# A helical minibinder against a DUF721 protein from Aquabacterium

The starting design is a 71-residue minibinder that lays two helices against its target, a DUF721 domain-containing protein from Aquabacterium sp. The binder's second helix makes most of the contacts, running from the target's strands along a largely nonpolar helical surface. Nothing here has been tested at the bench: structures and effects on binding alike are a model's predictions.

Target sequence: MSRPKPSVPDALPVRDALGRSDVLQHLQRRLREAAELLSVARDVLPGELGAQVSSGTLDETGWTLLARSSAAAAKLRQCLPRIEEALARRGRQVNAIKVRVQSAYRP

Starting design: SPEAALRREKRRVRRAMFRELGRLIRAWKRARRNGDDDATIVRRRKEIVAHADEMIRVHDGFDARLAALAQ

This is the structural model for those sequences.
């Protein structure tokens, strides 16, 4: 005589199951934080330059900004003091801002 | 019945989408472990979150359809 394996009552709704994932919550929080920092940075960047900049990783060691080209990276580095000032004004200081040229897309 | 068929499809899609979520998380963990560049790690992270958002949207859709059938 076998008995049914004990099971969780009807599967949790997807939203609830995802809300219990520590990994997903961490990733969502970091993406949201990075998007907020990028919005502040773009407020002080020339409009055309802002379109060539995206957020890299954000962690306790700092924040990486990605530029689409070396020329954009050079311009972005010149703007770092203004970005840092804008972040500080908003209470959003980070340990360091690193500028990287986005790796070329390769097949 | 239409309702039973829809519940079966919902379960099938749920299983498939959770399997894919797991695959995406493992790919992100591999990228970090391997020291892949920032752009790759961010792309993997965005893929995970986008898929999770899609899971919610798809399953809210199933629930709305099931509610309409139960009227």
């Amino acid at each position: 005589m076998s008995r049914p394996k004990p099971s969780v009552p009807d599967a949790l709704p997807v939203r609830d199951a995802l809300g219990r994932s520590d990994v997903l919550q961490h990733l969502q929080r970091r993406l949201r934080e990075a998007a907020e920092l990028l919005s502040v940075a773009r407020d002080v960047l020339p409009g055309e330059l802002g379109a060539q900049v995206s957020s890299g990783t954000l962690d306790e060691t700092g924040w990486t900004l990605l530029a689409r080209s070396s020329a954009a990276a050079a311009k972005l580095r010149q703007c770092l003091p203004r970005i840092e000032e804008a972040l500080a004004r908003r209470g959003r200081q980070v340990n360091a801002i690193k500028v990287r040229v986005q790796s070329a897309y390769r097949p | 019945s239409p309702e039973a068929a829809l519940r079966r499809e919902k379960r099938r899609v749920r299983r498939a989408m959770f399997r894919e979520l797991g695959r995406l998380i493992r790919a992100w963990k591999r990228a970090r472990r391997n020291g892949d560049d920032d752009a790759t790690i961010v792309r993997r992270r965005k893929e995970i979150v986008a898929h999770a958002d899609e899971m919610i949207r798809v399953h809210d859709g199933f629930d709305a359809r099931l509610a309409a059938l139960a009227q």

Each mutant is compared with the parent, meaning the best design so far. Changes are always made in the binder, and target residues are identified as such.

## The binder's helices and the target's strands

What happens when R14->S and I48->M are made together? In the first helix, R14 lies against target A11 and V14 and hydrogen-bonds to the backbone of target L12. In the second, I48 touches target L27.

Result: The modelled interaction gets much weaker, and the mutant has no reliable placement on the target. Serine is probably too short to replace arginine, but the methionine could also be responsible.

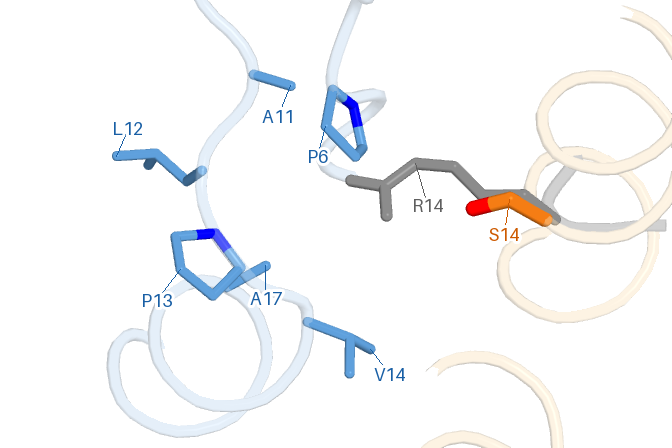
R14->S is shown near target A11, L12 and V14, with the old side chain gray, the new one orange and target residues blue. Here and below, any dashes link polar atoms that lie close in one sampled model; the text goes by what most predictions agree on, which may be fewer bonds.

What does I41->W do, near the start of the second helix? The isoleucine only grazes target T57.

Result: The modelled interaction weakens. Tryptophan rests against target T57 and binder I25 gains contact with target V23, but binder D38 no longer packs against that threonine. The large ring may be displacing a more useful neighbour.

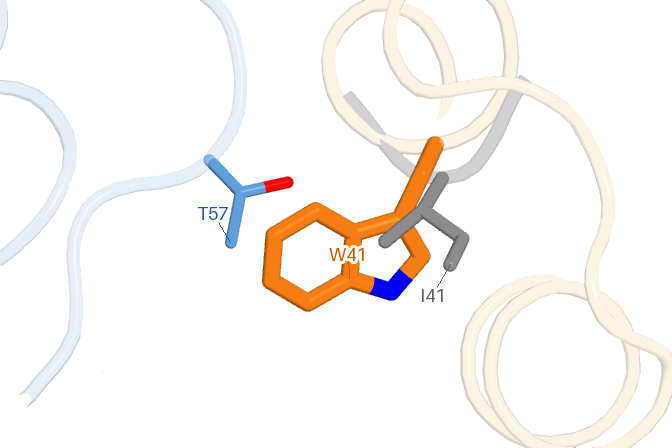
I41->W is shown beside target T57.

How does I25->K with D38->T fare? I25 has no lasting contact with the target. D38 nestles against target T57 and T64 and hydrogen-bonds to both, including the backbone of T57.

Result: The modelled interaction becomes far weaker, with no dependable binding arrangement. Losing the aspartate's hydrogen bonds is a plausible cause, although the added lysine cannot be ruled out.

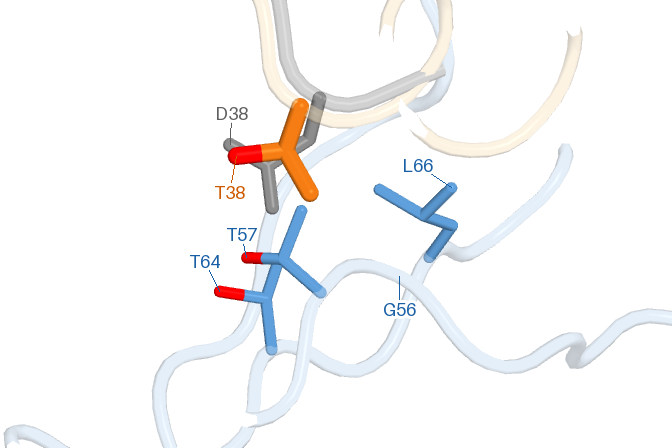
D38->T is shown with target G56, T57, T64 and L66, the mutant laid onto the parent's pose.

And D38->I alone? This puts a hydrocarbon side chain where the carboxylate bonds to target T57 and T64.

Result: The mutant's modelled interaction is weaker. Isoleucine touches target L66 and R100 instead, and the hydrogen bonds vanish. Binder V42 also loses target T57, and binder R45 loses target L31. The aspartate seems to hold this end of the helix in register, which nonpolar contact does not accomplish.

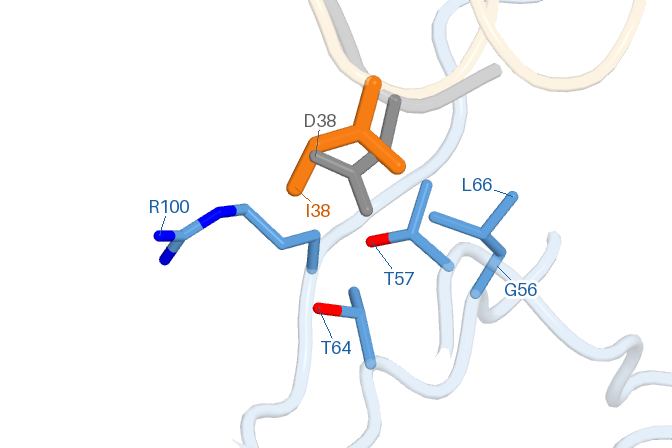
D38->I is shown among target T57, T64, L66 and R100.

What follows from two threonines, D37->T and V49->T? D37, in the binder's loop, hydrogen-bonds to target S103. V49 sits against target L27, Q28 and L31.

Result: The pair weakens the modelled interaction. T37 finds no stable partner, T49 keeps target Q28 and L31 but loses L27, and binder D38 drops a hydrogen bond to target T57. A hydroxyl may suit the leucines less well than valine's methyl group, but the two changes cannot be separated.

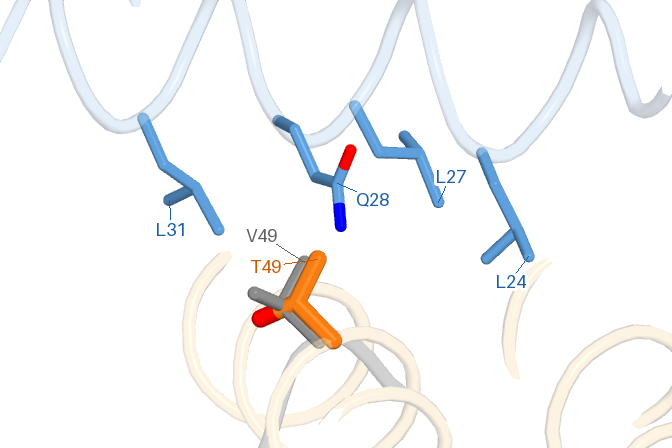
V49->T is shown with target L24, L27, Q28 and L31.

## Around target V14, R15 and L18

Farther along the second helix, what comes of A52->L with I56->D? A52 touches target L24, while I56 lies against target R15 and L18.

Result: The modelled interaction is greatly weakened, and no convincing pose emerges. Aspartate might pair with an arginine, but here it would also bring charge up against a leucine. That cost, crowding at position 52, or both could explain the outcome.

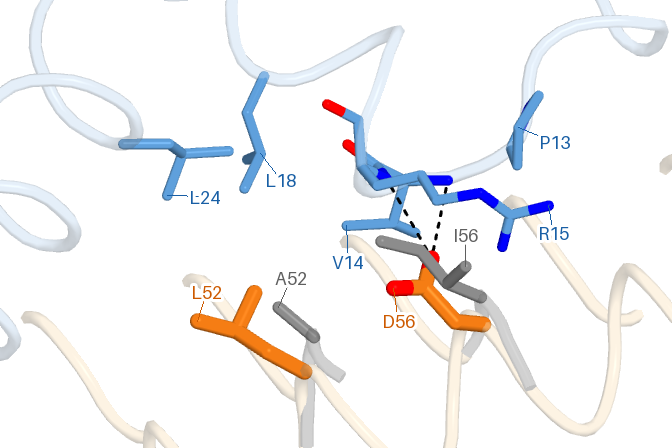
I56->D and A52->L are shown near target R15, L18 and L24.

What if the binder receives F18->L? This first-helix phenylalanine rests on target L18.

Result: A weaker modelled interaction follows. The new leucine has no consistent target contact. Binder A52 picks up target L18, while binder I56 loses target R15. Leucine is still nonpolar, but apparently lacks the ring's reach.

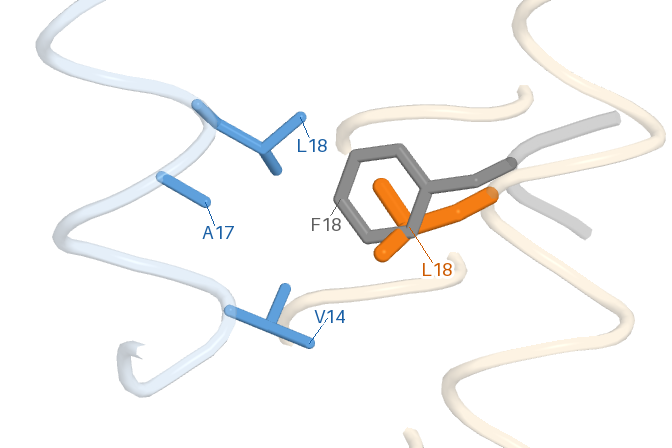
F18->L is shown facing target V14, A17 and L18.

How about F18->Y together with D60->Q? The first adds a hydroxyl to the ring touching target L18, and the second neutralizes the aspartate that forms a salt bridge with target R15.

Result: The modelled interaction weakens sharply, leaving the binder's position uncertain. The hydroxyl may fit poorly in a nonpolar contact, and glutamine cannot supply the charge pair. Either could account for the loss.

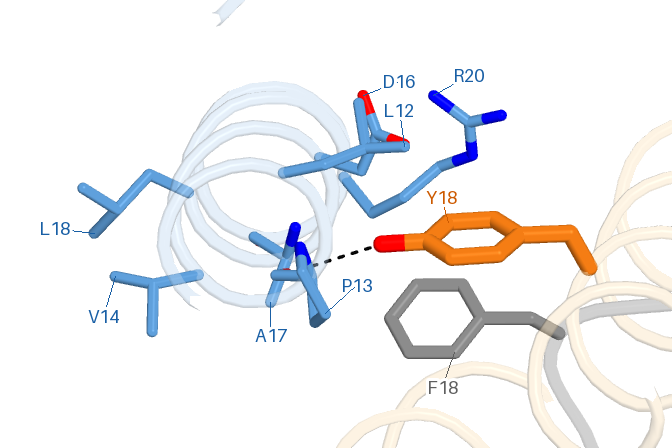
F18->Y is shown with nearby target residues, including V14, A17 and L18.

What is the effect of M55->F and H59->Y, toward the far end of the second helix? M55 contacts target V14 and L18, and H59 also touches target V14.

Result: Together they make the modelled interaction weaker. Both new rings touch the same target residues as their predecessors, so the contacts do not explain the decline.

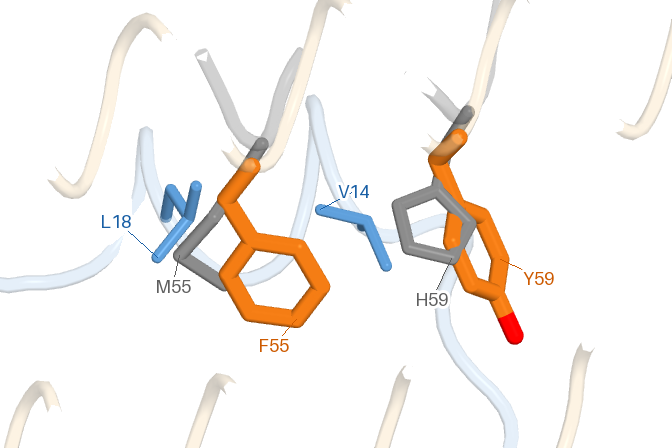
M55->F and H59->Y are shown against target V14 and L18.

What does I56->V do? It trims a carbon from the side chain lying against target R15 and L18.

Result: The modelled interaction is essentially unchanged, and the parent stays. Valine keeps target R15 but loses L18. Binder F18 and M55 still cover that leucine, which may be why the loss is tolerated.

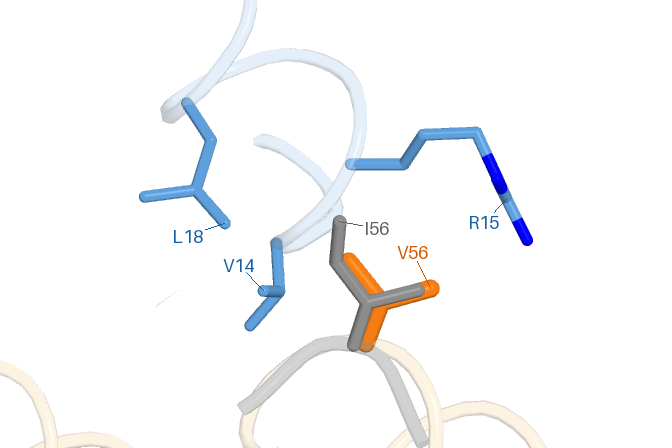
I56->V is shown with target V14, R15 and L18.

## The loop and its flanking helices

Back in the loop, how does D37->N behave? It swaps an acid for an amide of similar shape at the hydrogen bond to target S103.

Result: The modelled interaction holds about steady, and the change is not adopted. Asparagine only brushes target S103, suggesting that neither this hydrogen bond nor the charge contributes much.

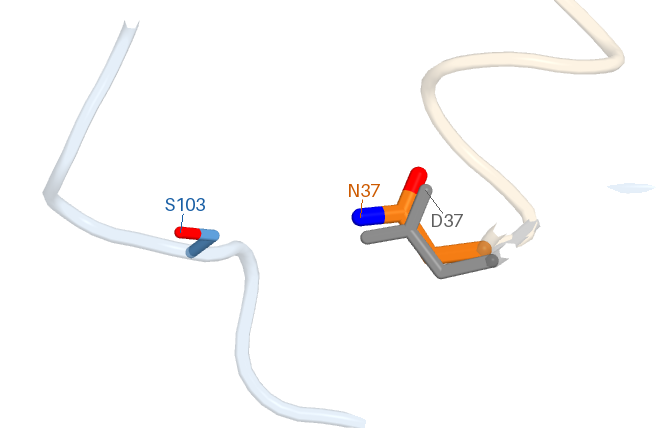
D37->N is shown beside target S103.

What about I56->F? An aromatic ring replaces the branched side chain that meets target R15 and L18.

Result: Here the modelled interaction gets far weaker, and the binder has no well-defined position. A broad, rigid ring is probably harder to accommodate than isoleucine or valine, at least in this parent.

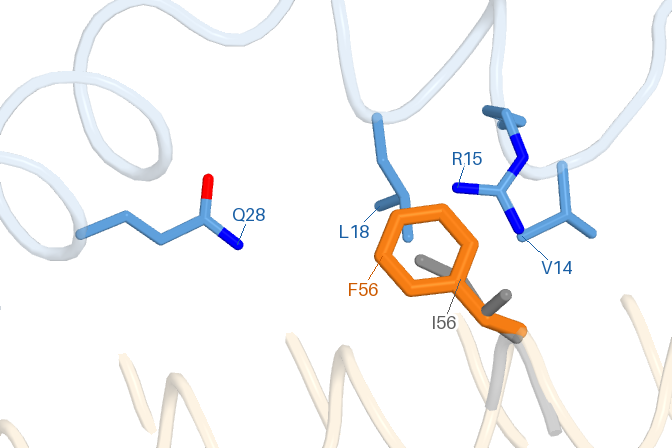
I56->F is shown near target V14, R15, L18 and Q28.

What happens with R14->M and V42->A? R14 touches target A11 and V14 and bonds to the backbone of target L12. V42 sits on target G56 and T57.

Result: The modelled interaction weakens greatly, with no trustworthy pose. Methionine has length but cannot donate arginine's hydrogen bond, and alanine may leave a gap over the strand. Both mutants lacking R14 do badly, though each carries a second change, so its importance remains an inference.

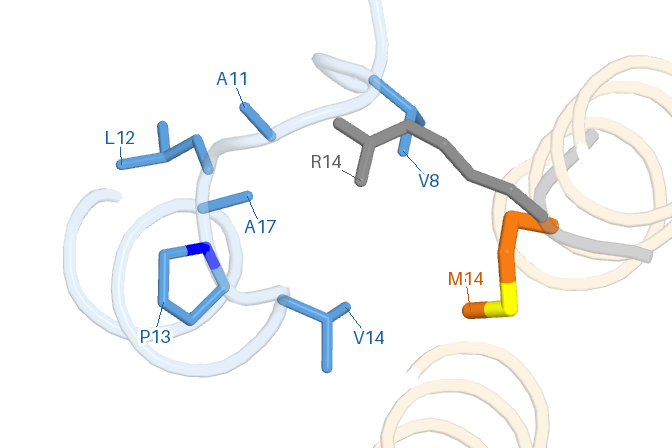
R14->M is shown near target A11, L12, P13 and V14.

## Along the target's helical face

How does the pair W28->Y and R45->Q fare? W28 reaches target L27 from the first helix, and R45 lies across target L27 and L31 from the second.

Result: The modelled interaction gets much stronger, and this mutant becomes the parent. Y28 and Q45 keep the same partners, while binder A39 gains contact with target Q102. Smaller side chains may let the helices settle better, and removing a positive charge near target R30 may help. Neither change can take the credit alone.

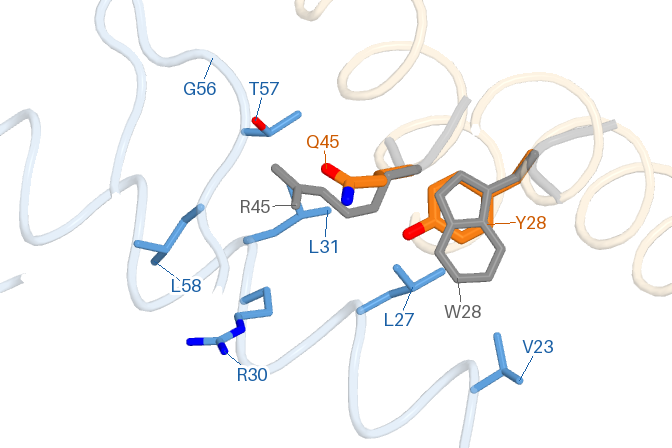
R45->Q and W28->Y are shown around target L27, R30 and L31.

With Y28 and Q45 in place, what does I48->V do? It shortens another side chain touching target L27.

Result: The modelled interaction strengthens, and V48 is carried into the new parent. Valine still touches target L27, and the gains appear elsewhere. Binder K29 meets target V23, binder R32 forms a salt bridge with target D59, and binder Q45 hydrogen-bonds to the backbone of target L27. Less bulk here plausibly lets the surrounding surfaces draw closer.

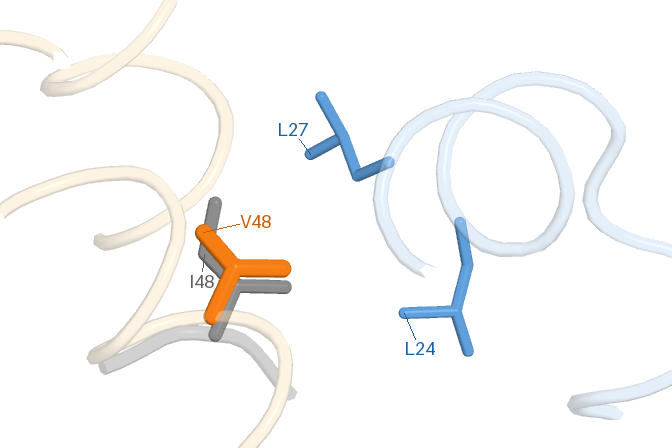
I48->V is shown with target L24 and L27.

What comes of K46->V with A52->Y in this parent? K46 lies against target L31, and A52 against target L24.

Result: The modelled interaction is much weaker. Valine retains target L31, and tyrosine spreads across target L18, L24 and Q28. The contacts alone do not explain the drop, though the ring may crowd a space suited to alanine.

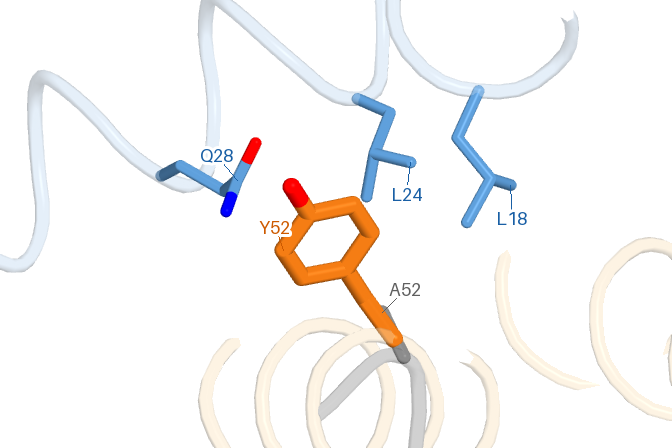
A52->Y, in the mutant that also carries K46->V, is shown with target L18, L24 and Q28.

And A52->Y by itself, replacing the methyl group on target L24 while K46 stays?

Result: This weakens the modelled interaction too, though less severely. Tyrosine again touches target L18, L24 and Q28, and binder V49 loses target L27, as if the ring props the helices apart. The comparison suggests that K46->V adds its own cost alongside the tyrosine.

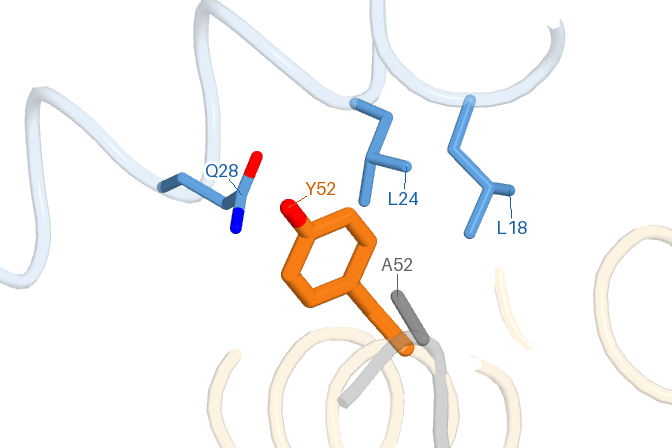
A52->Y is shown with target L18, L24 and Q28.

How does this parent take D37->G with I56->F? D37 hydrogen-bonds to target S103, and I56 contacts target R15 and L18.

Result: The modelled interaction gets weaker, so the parent is kept. Glycine makes no lasting target contact, while phenylalanine now sits against target R15 and L18. The ring can therefore find a place in this background. It may still fit awkwardly, but a loosened loop could also contribute.

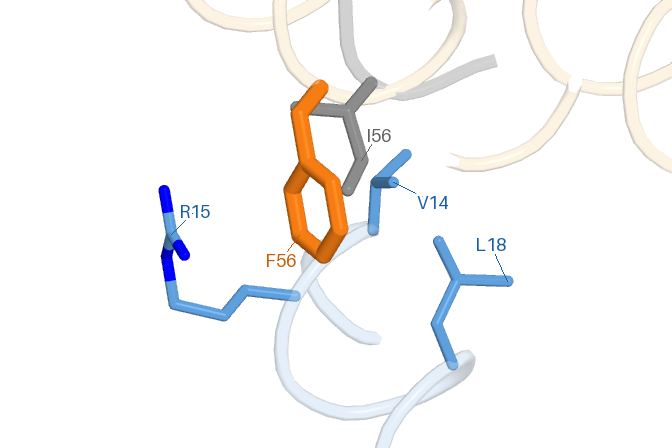
I56->F is shown with target V14, R15 and L18.

## The whole interface

The best design carries W28->Y, R45->Q and I48->V. Its modelled interaction is much stronger than the starting design's, and its interface is predicted with confidence.

Final design: SPEAALRREKRRVRRAMFRELGRLIRAYKRARRNGDDDATIVRRQKEVVAHADEMIRVHDGFDARLAALAQ

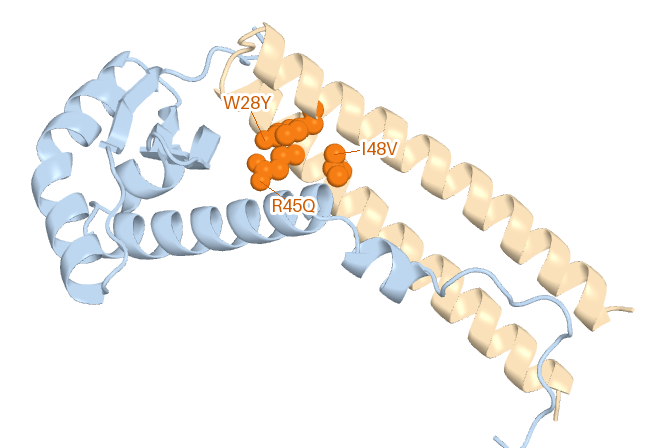
The final complex is shown with the target pale blue, the binder pale orange and the side chains that differ from the start as orange spheres.

What does this target want from a binder? The predictions favor close, moderately sized packing along its helical leucines. Binder Y28, Q45, V48 and V49 gather around target L27, with the long K46 against target L31 and a small alanine at binder position 52 against target L24. Over the target's V14 to L18 patch, they favor binder F18, M55 and H59, with isoleucine or valine at 56.

Among the polar contacts, the best support is for binder D38, which hydrogen-bonds to target T57 and T64 while binder V42 covers the strand nearby. Binder R14 at the backbone of target L12 and binder D60 opposite target R15 also look worth keeping, although neither is changed alone. Binder position 37 accepts aspartate or asparagine.

The predictions disfavor large rings at binder positions 41, 52 and 56, a leucine at 18, and trading D38's hydrogen bonds for nonpolar contact. On this surface, a bigger side chain that touches more of the target can still give a weaker modelled interaction.